# Refining a Minibinder Against Octanoyltransferase

The target is a bacterial octanoyltransferase, and the binder is a minibinder of 68 residues.

Target sequence: MSDSVRIKWFERPSAYEPIWQAMRDFTEQRGPETADEIWLVEHTPVYTQGQAGKPEHLLNPGGIPVVQTDRGGQITYHGPGQLMVYCLFDLRRVGLYVKEYVRLLEEAVIACLTHFGVEGACCKPGAPGVYVPQGVASQDLAKISALGIKIRNGRSYHGLALNIGMDLSPFSGINPCGYEGLQTTDMRSQGVVVPMDEVAQYLSNYLSQAMALRLQAAAA

Starting binder sequence: MREEMIDYLKSQVEYVKNSDDYDEDEFKDYLDYYLLMYGVFPSEDIDFESLDDDVLEFLVQQVKEFFE

Every structure and every outcome described here is computed, not measured in a laboratory.

## 1. E26F + E68S

The starting design is the first baseline. The first candidate carries two replacements. E26 lies near the start of the binder's second helix, where it packs against R92 and Y97 of the target and forms a salt bridge with R92. E68 is the binder's last residue. It forms a salt bridge with the target's R152, and its backbone hydrogen-bonds to N153.

The interaction between the target and the E26F + E68S variant is predicted to suffer, and the baseline stays unchanged. F26 now packs against Y97 and V98, while S68 makes only slight contact with R152 and N153. Elsewhere, binder residue D23 no longer packs against Y97, the Y38 side chain loses its hydrogen bond to the backbone of Q51, and the backbone of F66 loses its bond to R92. A likely reason is that each replacement removes a negative charge facing an arginine, though the pair cannot show which loss matters more.

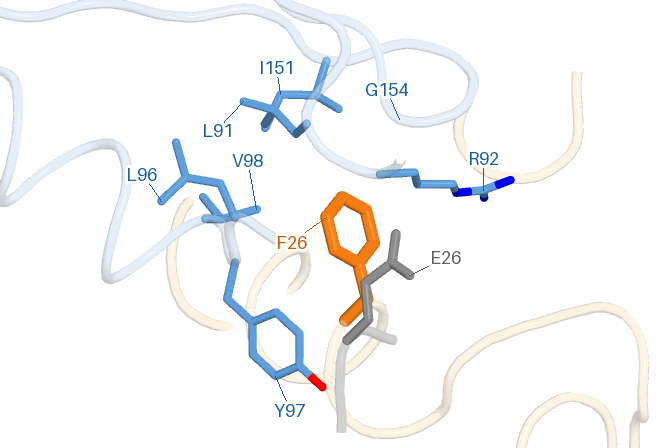
Close-up of E26F, with the old side chain in gray, the new one in orange and target residues, including R92, Y97 and V98, in blue. These views use one predicted model apiece and draw its polar contacts as dashes; a bond that most other predictions lack is treated as absent in the text.

## 2. D25R + F58I

The next candidate also carries two replacements. D25, on the second helix, packs against the target's Y97. F58, on the third helix, packs against Q51.

The binder bearing D25R + F58I is predicted to outperform the running best, so both replacements enter the baseline. R25 still packs against Y97 and adds a salt bridge with E100, while I58 only grazes Q51. Other binder residues shift too: Y33 now packs against G72, D54 pairs with K54, and E65 adds a salt bridge with R152. In exchange, the side chains of D29 and Y34 lose hydrogen bonds to the backbones of V98 and I151, and a backbone bond between E65 and N153 disappears. The opposite charges of R25 and E100 plausibly help, but F58I arrives at the same time and its share is unknown.

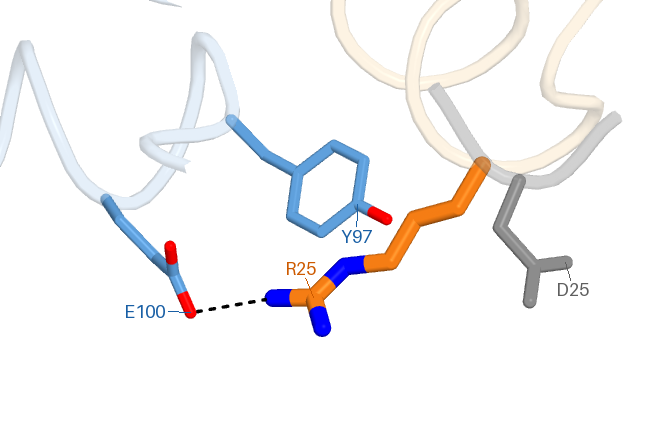
Close-up of D25R, with target residues Y97 and E100.

## 3. Q61K

Q61 sits on the binder's third helix and has no steady contact with the target. The replacement puts a longer, positively charged side chain there.

The binder is altered by Q61K. Its grip on the target is thereby kept as it was, according to the prediction, and the replacement is not adopted. K61 comes just close enough to touch Q51 lightly. Q51 is uncharged, so the lysine probably finds no partner for its charge.

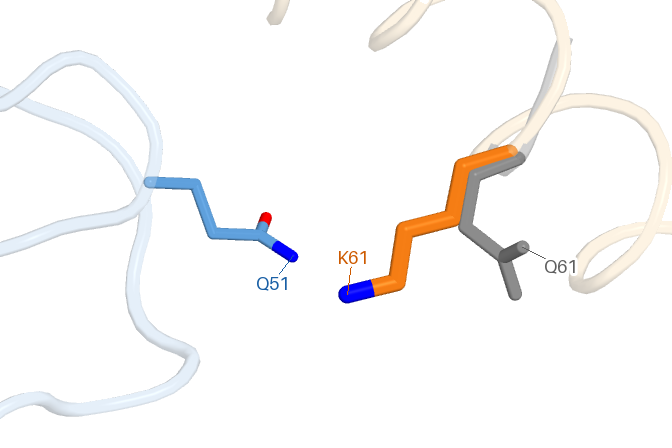
Close-up of Q61K, with target residue Q51.

## 4. D32P

D32 lies within the second helix, where it makes slight contact with the target's K99. The replacement is a proline.

The interaction between the target and the D32P variant is predicted to suffer, and the baseline stands. P32 has no steady contact with the target. Around it, the side chains of Y30 and Y34 gain hydrogen bonds to the backbone of I151, and E65 packs against R152. Against those gains, D29 loses its hydrogen bond to the backbone of K99, and Y33 no longer packs against G72. Proline fits poorly inside a helix, so the likely cost is to the helix that carries much of the interface, more than to the slight contact at position 32 itself.

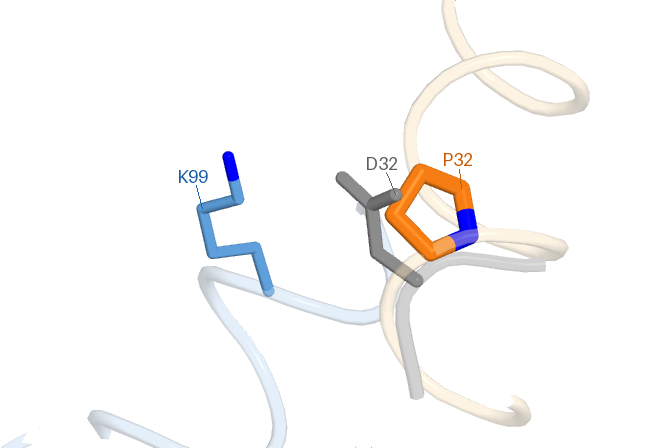
Close-up of D32P, with target residue K99.

## 5. R25H + E65V

This candidate changes two charged residues. R25, adopted earlier, packs against Y97 and pairs with E100. E65, on the third helix, forms salt bridges with both K150 and R152.

The binder bearing R25H + E65V is predicted to underperform the running best by a wide margin, and neither replacement is kept. The computed complex is too uncertain for any new contacts to be read from it. Valine cannot pair with K150 or R152, and histidine is a weaker positive partner for E100 than arginine, so lost charge pairing is the likely theme. The two effects cannot be separated here.

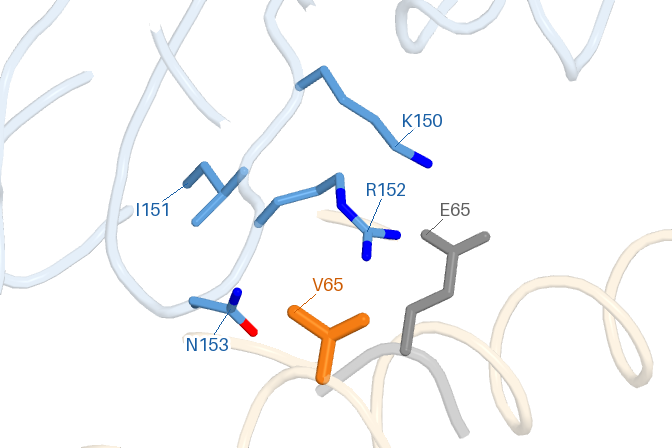
Close-up of E65V, with target residues K150, I151, R152 and N153.

## 6. Y33F

Y33 sits in the middle of the second helix. It packs against G72, V98, V102 and I149 of the target, and its side chain hydrogen-bonds to the backbone of I149. Phenylalanine keeps the aromatic ring but lacks the hydroxyl group.

The binder is altered by Y33F. Its grip on the target is thereby loosened, the prediction says, and Y33 stays in the baseline. F33 still packs against V98, V102 and I149, but the contact with G72 and the hydrogen bond are gone. Nearby, D29 trades its bond to the backbone of K99 for a salt bridge with that lysine, and Y30 gains packing on V98 and a bond to the backbone of I151. Since the ring remains, the missing hydroxyl is the probable cause.

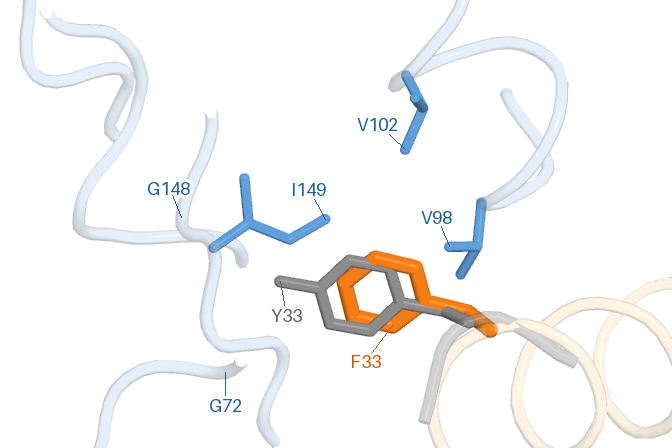
Close-up of Y33F, with target residues G72, V98, V102, G148 and I149.

## 7. D54Q

D54, on the binder's third helix, forms a salt bridge with K54 of the target. Glutamine is polar but carries no charge.

The interaction between the target and the D54Q variant is predicted to be unaffected, and the baseline keeps D54. Q54 no longer pairs with K54 and makes only a faint contact with G53. This suggests that the salt bridge adds little to predicted binding.

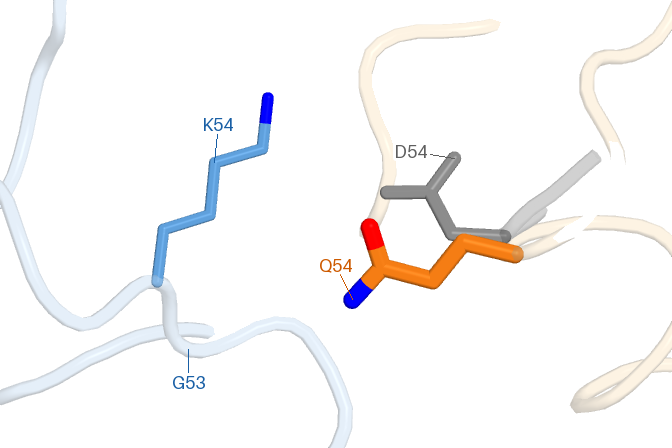
Close-up of D54Q, with target residues G53 and K54.

## 8. R25D + Y33E

Two positions on the second helix change together. R25 packs against Y97 and pairs with E100. Y33 packs against G72, V98, V102 and I149, and hydrogen-bonds to the backbone of I149.

The binder bearing R25D + Y33E is predicted to fall far below the running best, and neither replacement is adopted. No reliable arrangement of the complex emerges, so the new contacts remain unknown. Both replacements put a negative charge in an unfavorable place: D25 would face the acidic E100, and E33 would face the greasy side chains of V98, V102 and I149. Either could be responsible, or both.

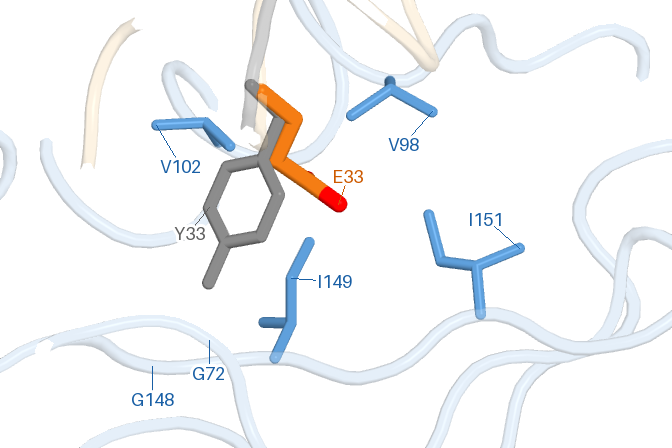
Close-up of Y33E, with the variant laid onto the earlier design's pose, beside target residues including G72, V98, V102 and I149.

## 9. Y30I

Y30, on the second helix, packs against the target's I151. Isoleucine is smaller, with neither ring nor hydroxyl.

The binder is altered by Y30I. Its grip on the target is thereby tightened, by prediction, and I30 joins the baseline. The direct contacts do not explain why: I30 makes only light contact with V98, and the packing on I151 is lost. The one gain elsewhere is a hydrogen bond between Y34 and Q51.

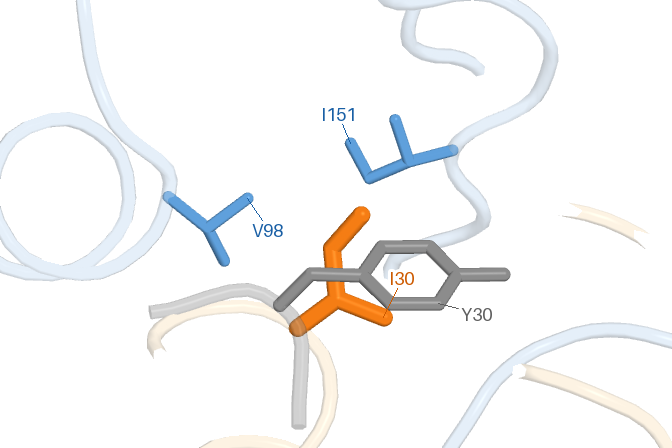
Close-up of Y30I, with target residues V98 and I151.

## 10. D29S

D29 lies on the second helix. It packs against V98 and K99 of the target, and its side chain hydrogen-bonds to the backbone of K99. Serine is smaller and uncharged.

The interaction between the target and the D29S variant is predicted to suffer, and D29 remains in the baseline. S29 hydrogen-bonds to the backbone of V98 instead, but the packing on V98 and K99 is gone. Farther along the helix, L36 stops packing against P128. Serine keeps some hydrogen bonding, so the loss probably reflects its smaller size and the missing negative charge beside K99.

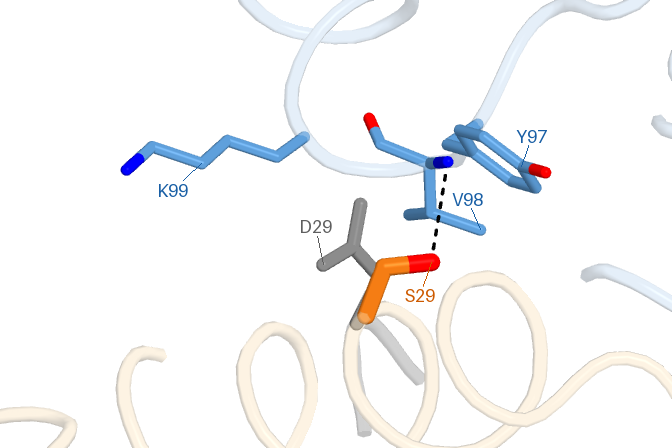
Close-up of D29S, with target residues Y97, V98 and K99.

## 11. D29L + Q62M

Position 29 changes again, this time together with position 62. D29 packs against V98 and K99 and bonds to the backbone of K99. Q62, on the third helix, makes only slight contact with Q51 and K150.

The binder bearing D29L + Q62M is predicted to underperform the running best by a large margin, and the baseline is unchanged. The modelled complex is not dependable enough to reveal what L29 and M62 touch. Both replacements swap a polar side chain for a greasy one, and leucine cannot reproduce the hydrogen bond of D29. That may be the main harm, but the pair leaves the question open.

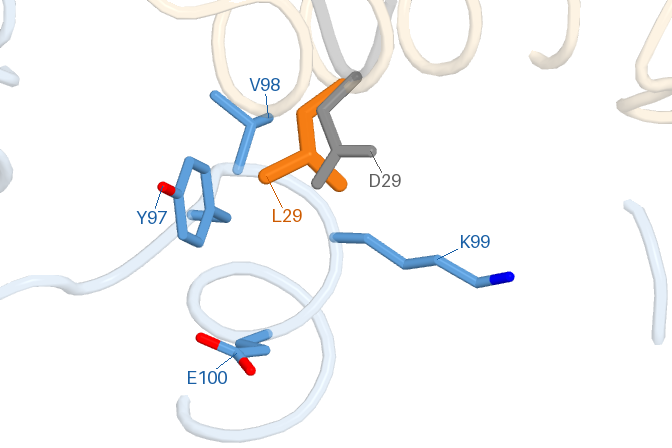
Close-up of D29L, with the variant laid onto the earlier design's pose, beside target residues Y97, V98, K99 and E100.

## 12. V40I

V40 lies in the loop after the second helix and has no steady contact with the target. Isoleucine is slightly larger and equally greasy.

The binder is altered by V40I. Its predicted grip on the target is thereby kept as it was, and V40 stays. I40 makes no steady contact either, although its neighbor F41 now packs against P125. A small change of size away from the target would be expected to matter little.

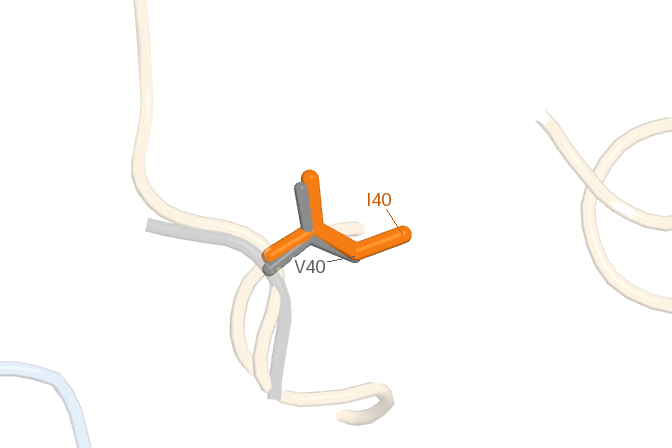
Close-up of V40I, with no target residue close enough to be drawn.

## 13. Y33I + Y34Q

Two neighboring tyrosines change together. Y33 packs against G72, V98, V102 and I149 and bonds to the backbone of I149. Y34 packs against G72 and hydrogen-bonds to Q51.

The interaction between the target and the Y33I + Y34Q variant is predicted to suffer severely, and both tyrosines stay in the baseline. Once more the computed pose is too uncertain to supply new contacts. Isoleucine is greasy enough for V98, V102 and I149 but lacks the ring and hydroxyl of tyrosine, which may explain part of the loss. The share due to Y34Q cannot be told from this candidate.

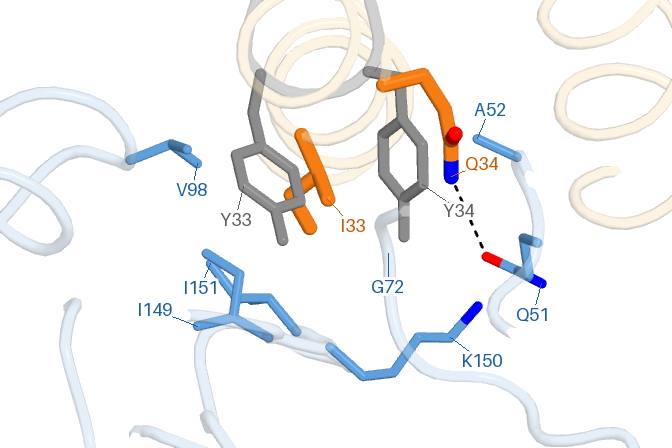
Close-up of Y33I and Y34Q, with target residues including Q51, G72, V98 and I149.

## 14. Q62E

Q62, on the third helix, lightly touches Q51 and K150. Glutamate is of similar size but negatively charged.

The binder bearing Q62E is predicted to perform like the running best, and the replacement is not carried forward. E62 forms a salt bridge with K150. E65 also packs against R152 and hydrogen-bonds to it through its backbone, while Y34 loses its bond to Q51. K150 already pairs with E65, so a second acid nearby may be largely redundant.

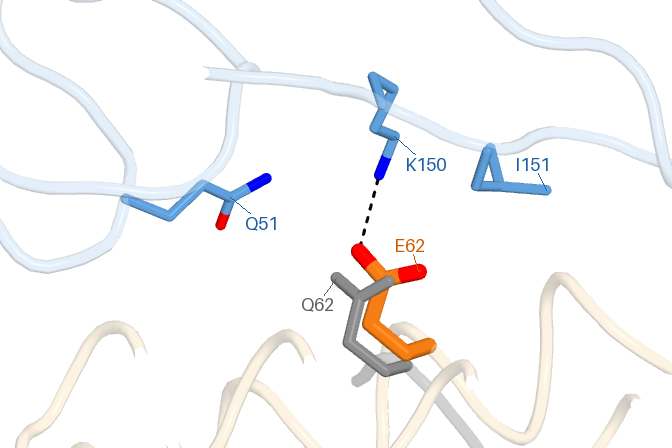
Close-up of Q62E, with target residues Q51, K150 and I151.

## 15. M37E

M37 sits near the end of the second helix. It packs against G72, G73 and P128 of the target, and its backbone hydrogen-bonds to Q74.

The binder is altered by M37E. Its grip on the target is thereby loosened, in the prediction, and M37 is retained. E37 packs only against G73, and the backbone bond to Q74 is lost. A charged side chain probably suits this glycine and proline surface less well than the greasy methionine.

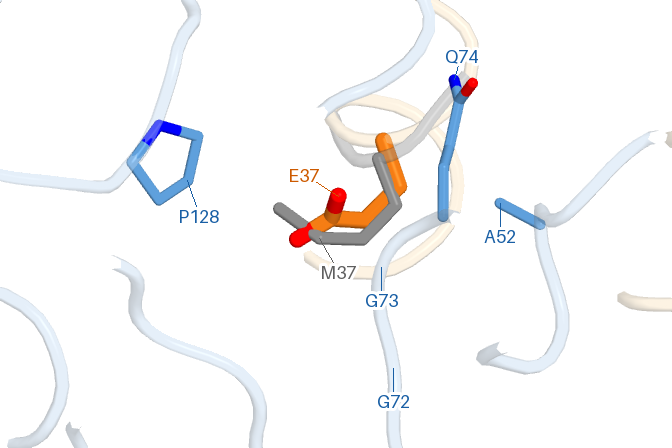
Close-up of M37E, with target residues A52, G72, G73, Q74 and P128.

## 16. Y38V

Y38, the last residue of the second helix, packs against A52, and its side chain hydrogen-bonds to the backbone of Q51. Valine is smaller and cannot form that bond.

The interaction between the target and the Y38V variant is predicted to benefit, and V38 enters the baseline. V38 still packs against A52, and I58 now packs there as well. The bond to Q51 is lost, as is the one between Y34 and Q51. Small, greasy side chains gathered around an alanine may outweigh the lost hydrogen bonds.

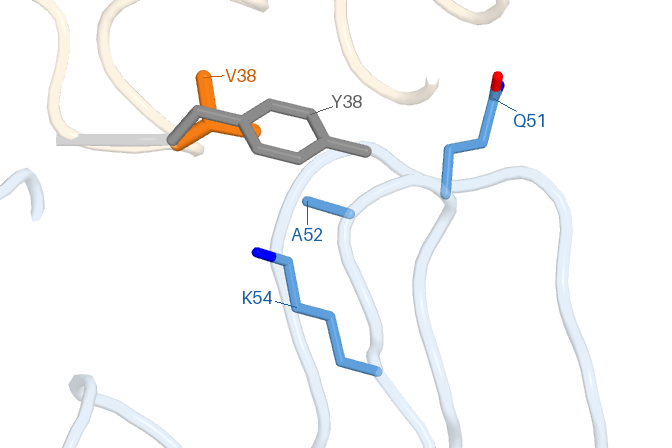
Close-up of Y38V, with target residues Q51, A52 and K54.

## 17. Y34E

Y34, on the second helix, now packs only against G72. The replacement exchanges its aromatic ring for a negative charge.

The binder bearing Y34E is predicted to perform like the running best, and Y34 is kept. E34 makes only light contact with Q51 and G72, and the binder's K28 comes close to K99, which has the same charge. With so little contact at stake, position 34 appears tolerant in this baseline.

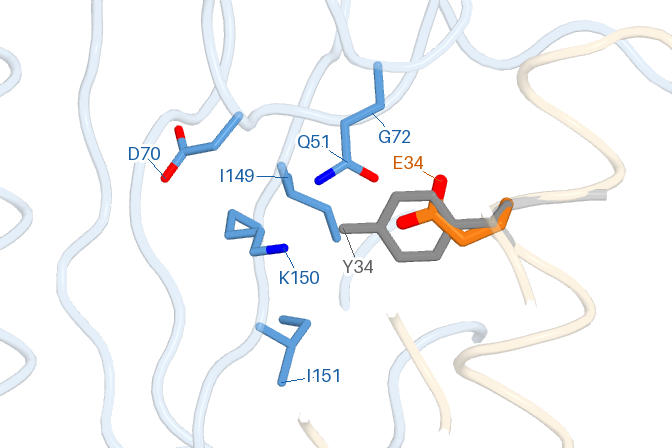
Close-up of Y34E, with target residues including Q51, G72 and I151.

## The final design

The best design overall is the baseline after Y38V. It differs from the start by D25R, F58I, Y30I and Y38V, and it is predicted to bind far better than the starting design.

Final binder sequence: MREEMIDYLKSQVEYVKNSDDYDEREFKDILDYYLLMVGVFPSEDIDFESLDDDVLEILVQQVKEFFE

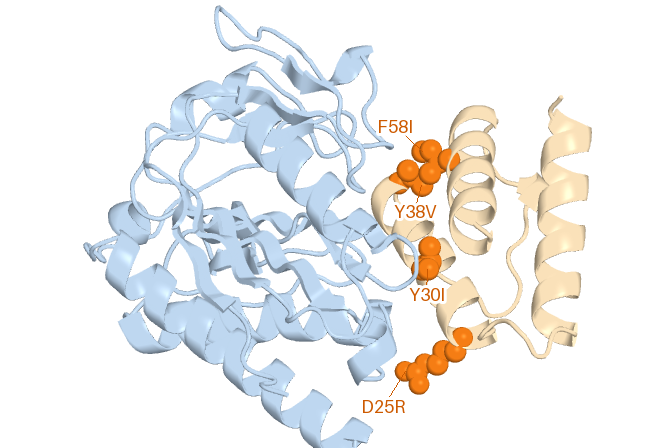
The whole final complex, with the target in pale blue, the binder in pale orange and the side chains that differ from the start as orange spheres.

## What this target wants from a binder

The predictions favor a second helix that fits closely against the target. Its center is position 33, where tyrosine supplies both a ring against V98, V102 and I149 and a hydrogen bond to the I149 backbone. Removing the hydroxyl alone weakens predicted binding, and the glutamate and isoleucine versions fare much worse, though each came with a second replacement. Position 29 favors aspartate beside K99: serine alone is worse, and leucine is far worse in a pair. Position 37 favors a greasy side chain against G72, G73 and P128, and glutamate is worse there.

Around this core, charge should complement the target. An acid at 26 faces R92, acids at 65 and 68 face K150 and R152, and an arginine at 25 faces E100. The support is suggestive only, because these positions were always changed in pairs. Not every salt bridge pays, either: losing the one at 54 or adding one at 62 leaves the prediction about the same.

Smaller greasy side chains are favored at 30 and 38, where isoleucine and valine each improve on tyrosine. Isoleucine at 58 is compatible with the best design, but its own effect is untested. Positions 34, 40 and 61 tolerate the single replacements tried.

The predictions advise against proline within the second helix, charge against the greasy patch at 33 or the glycine and proline surface at 37, and the loss of several interface side chains at once.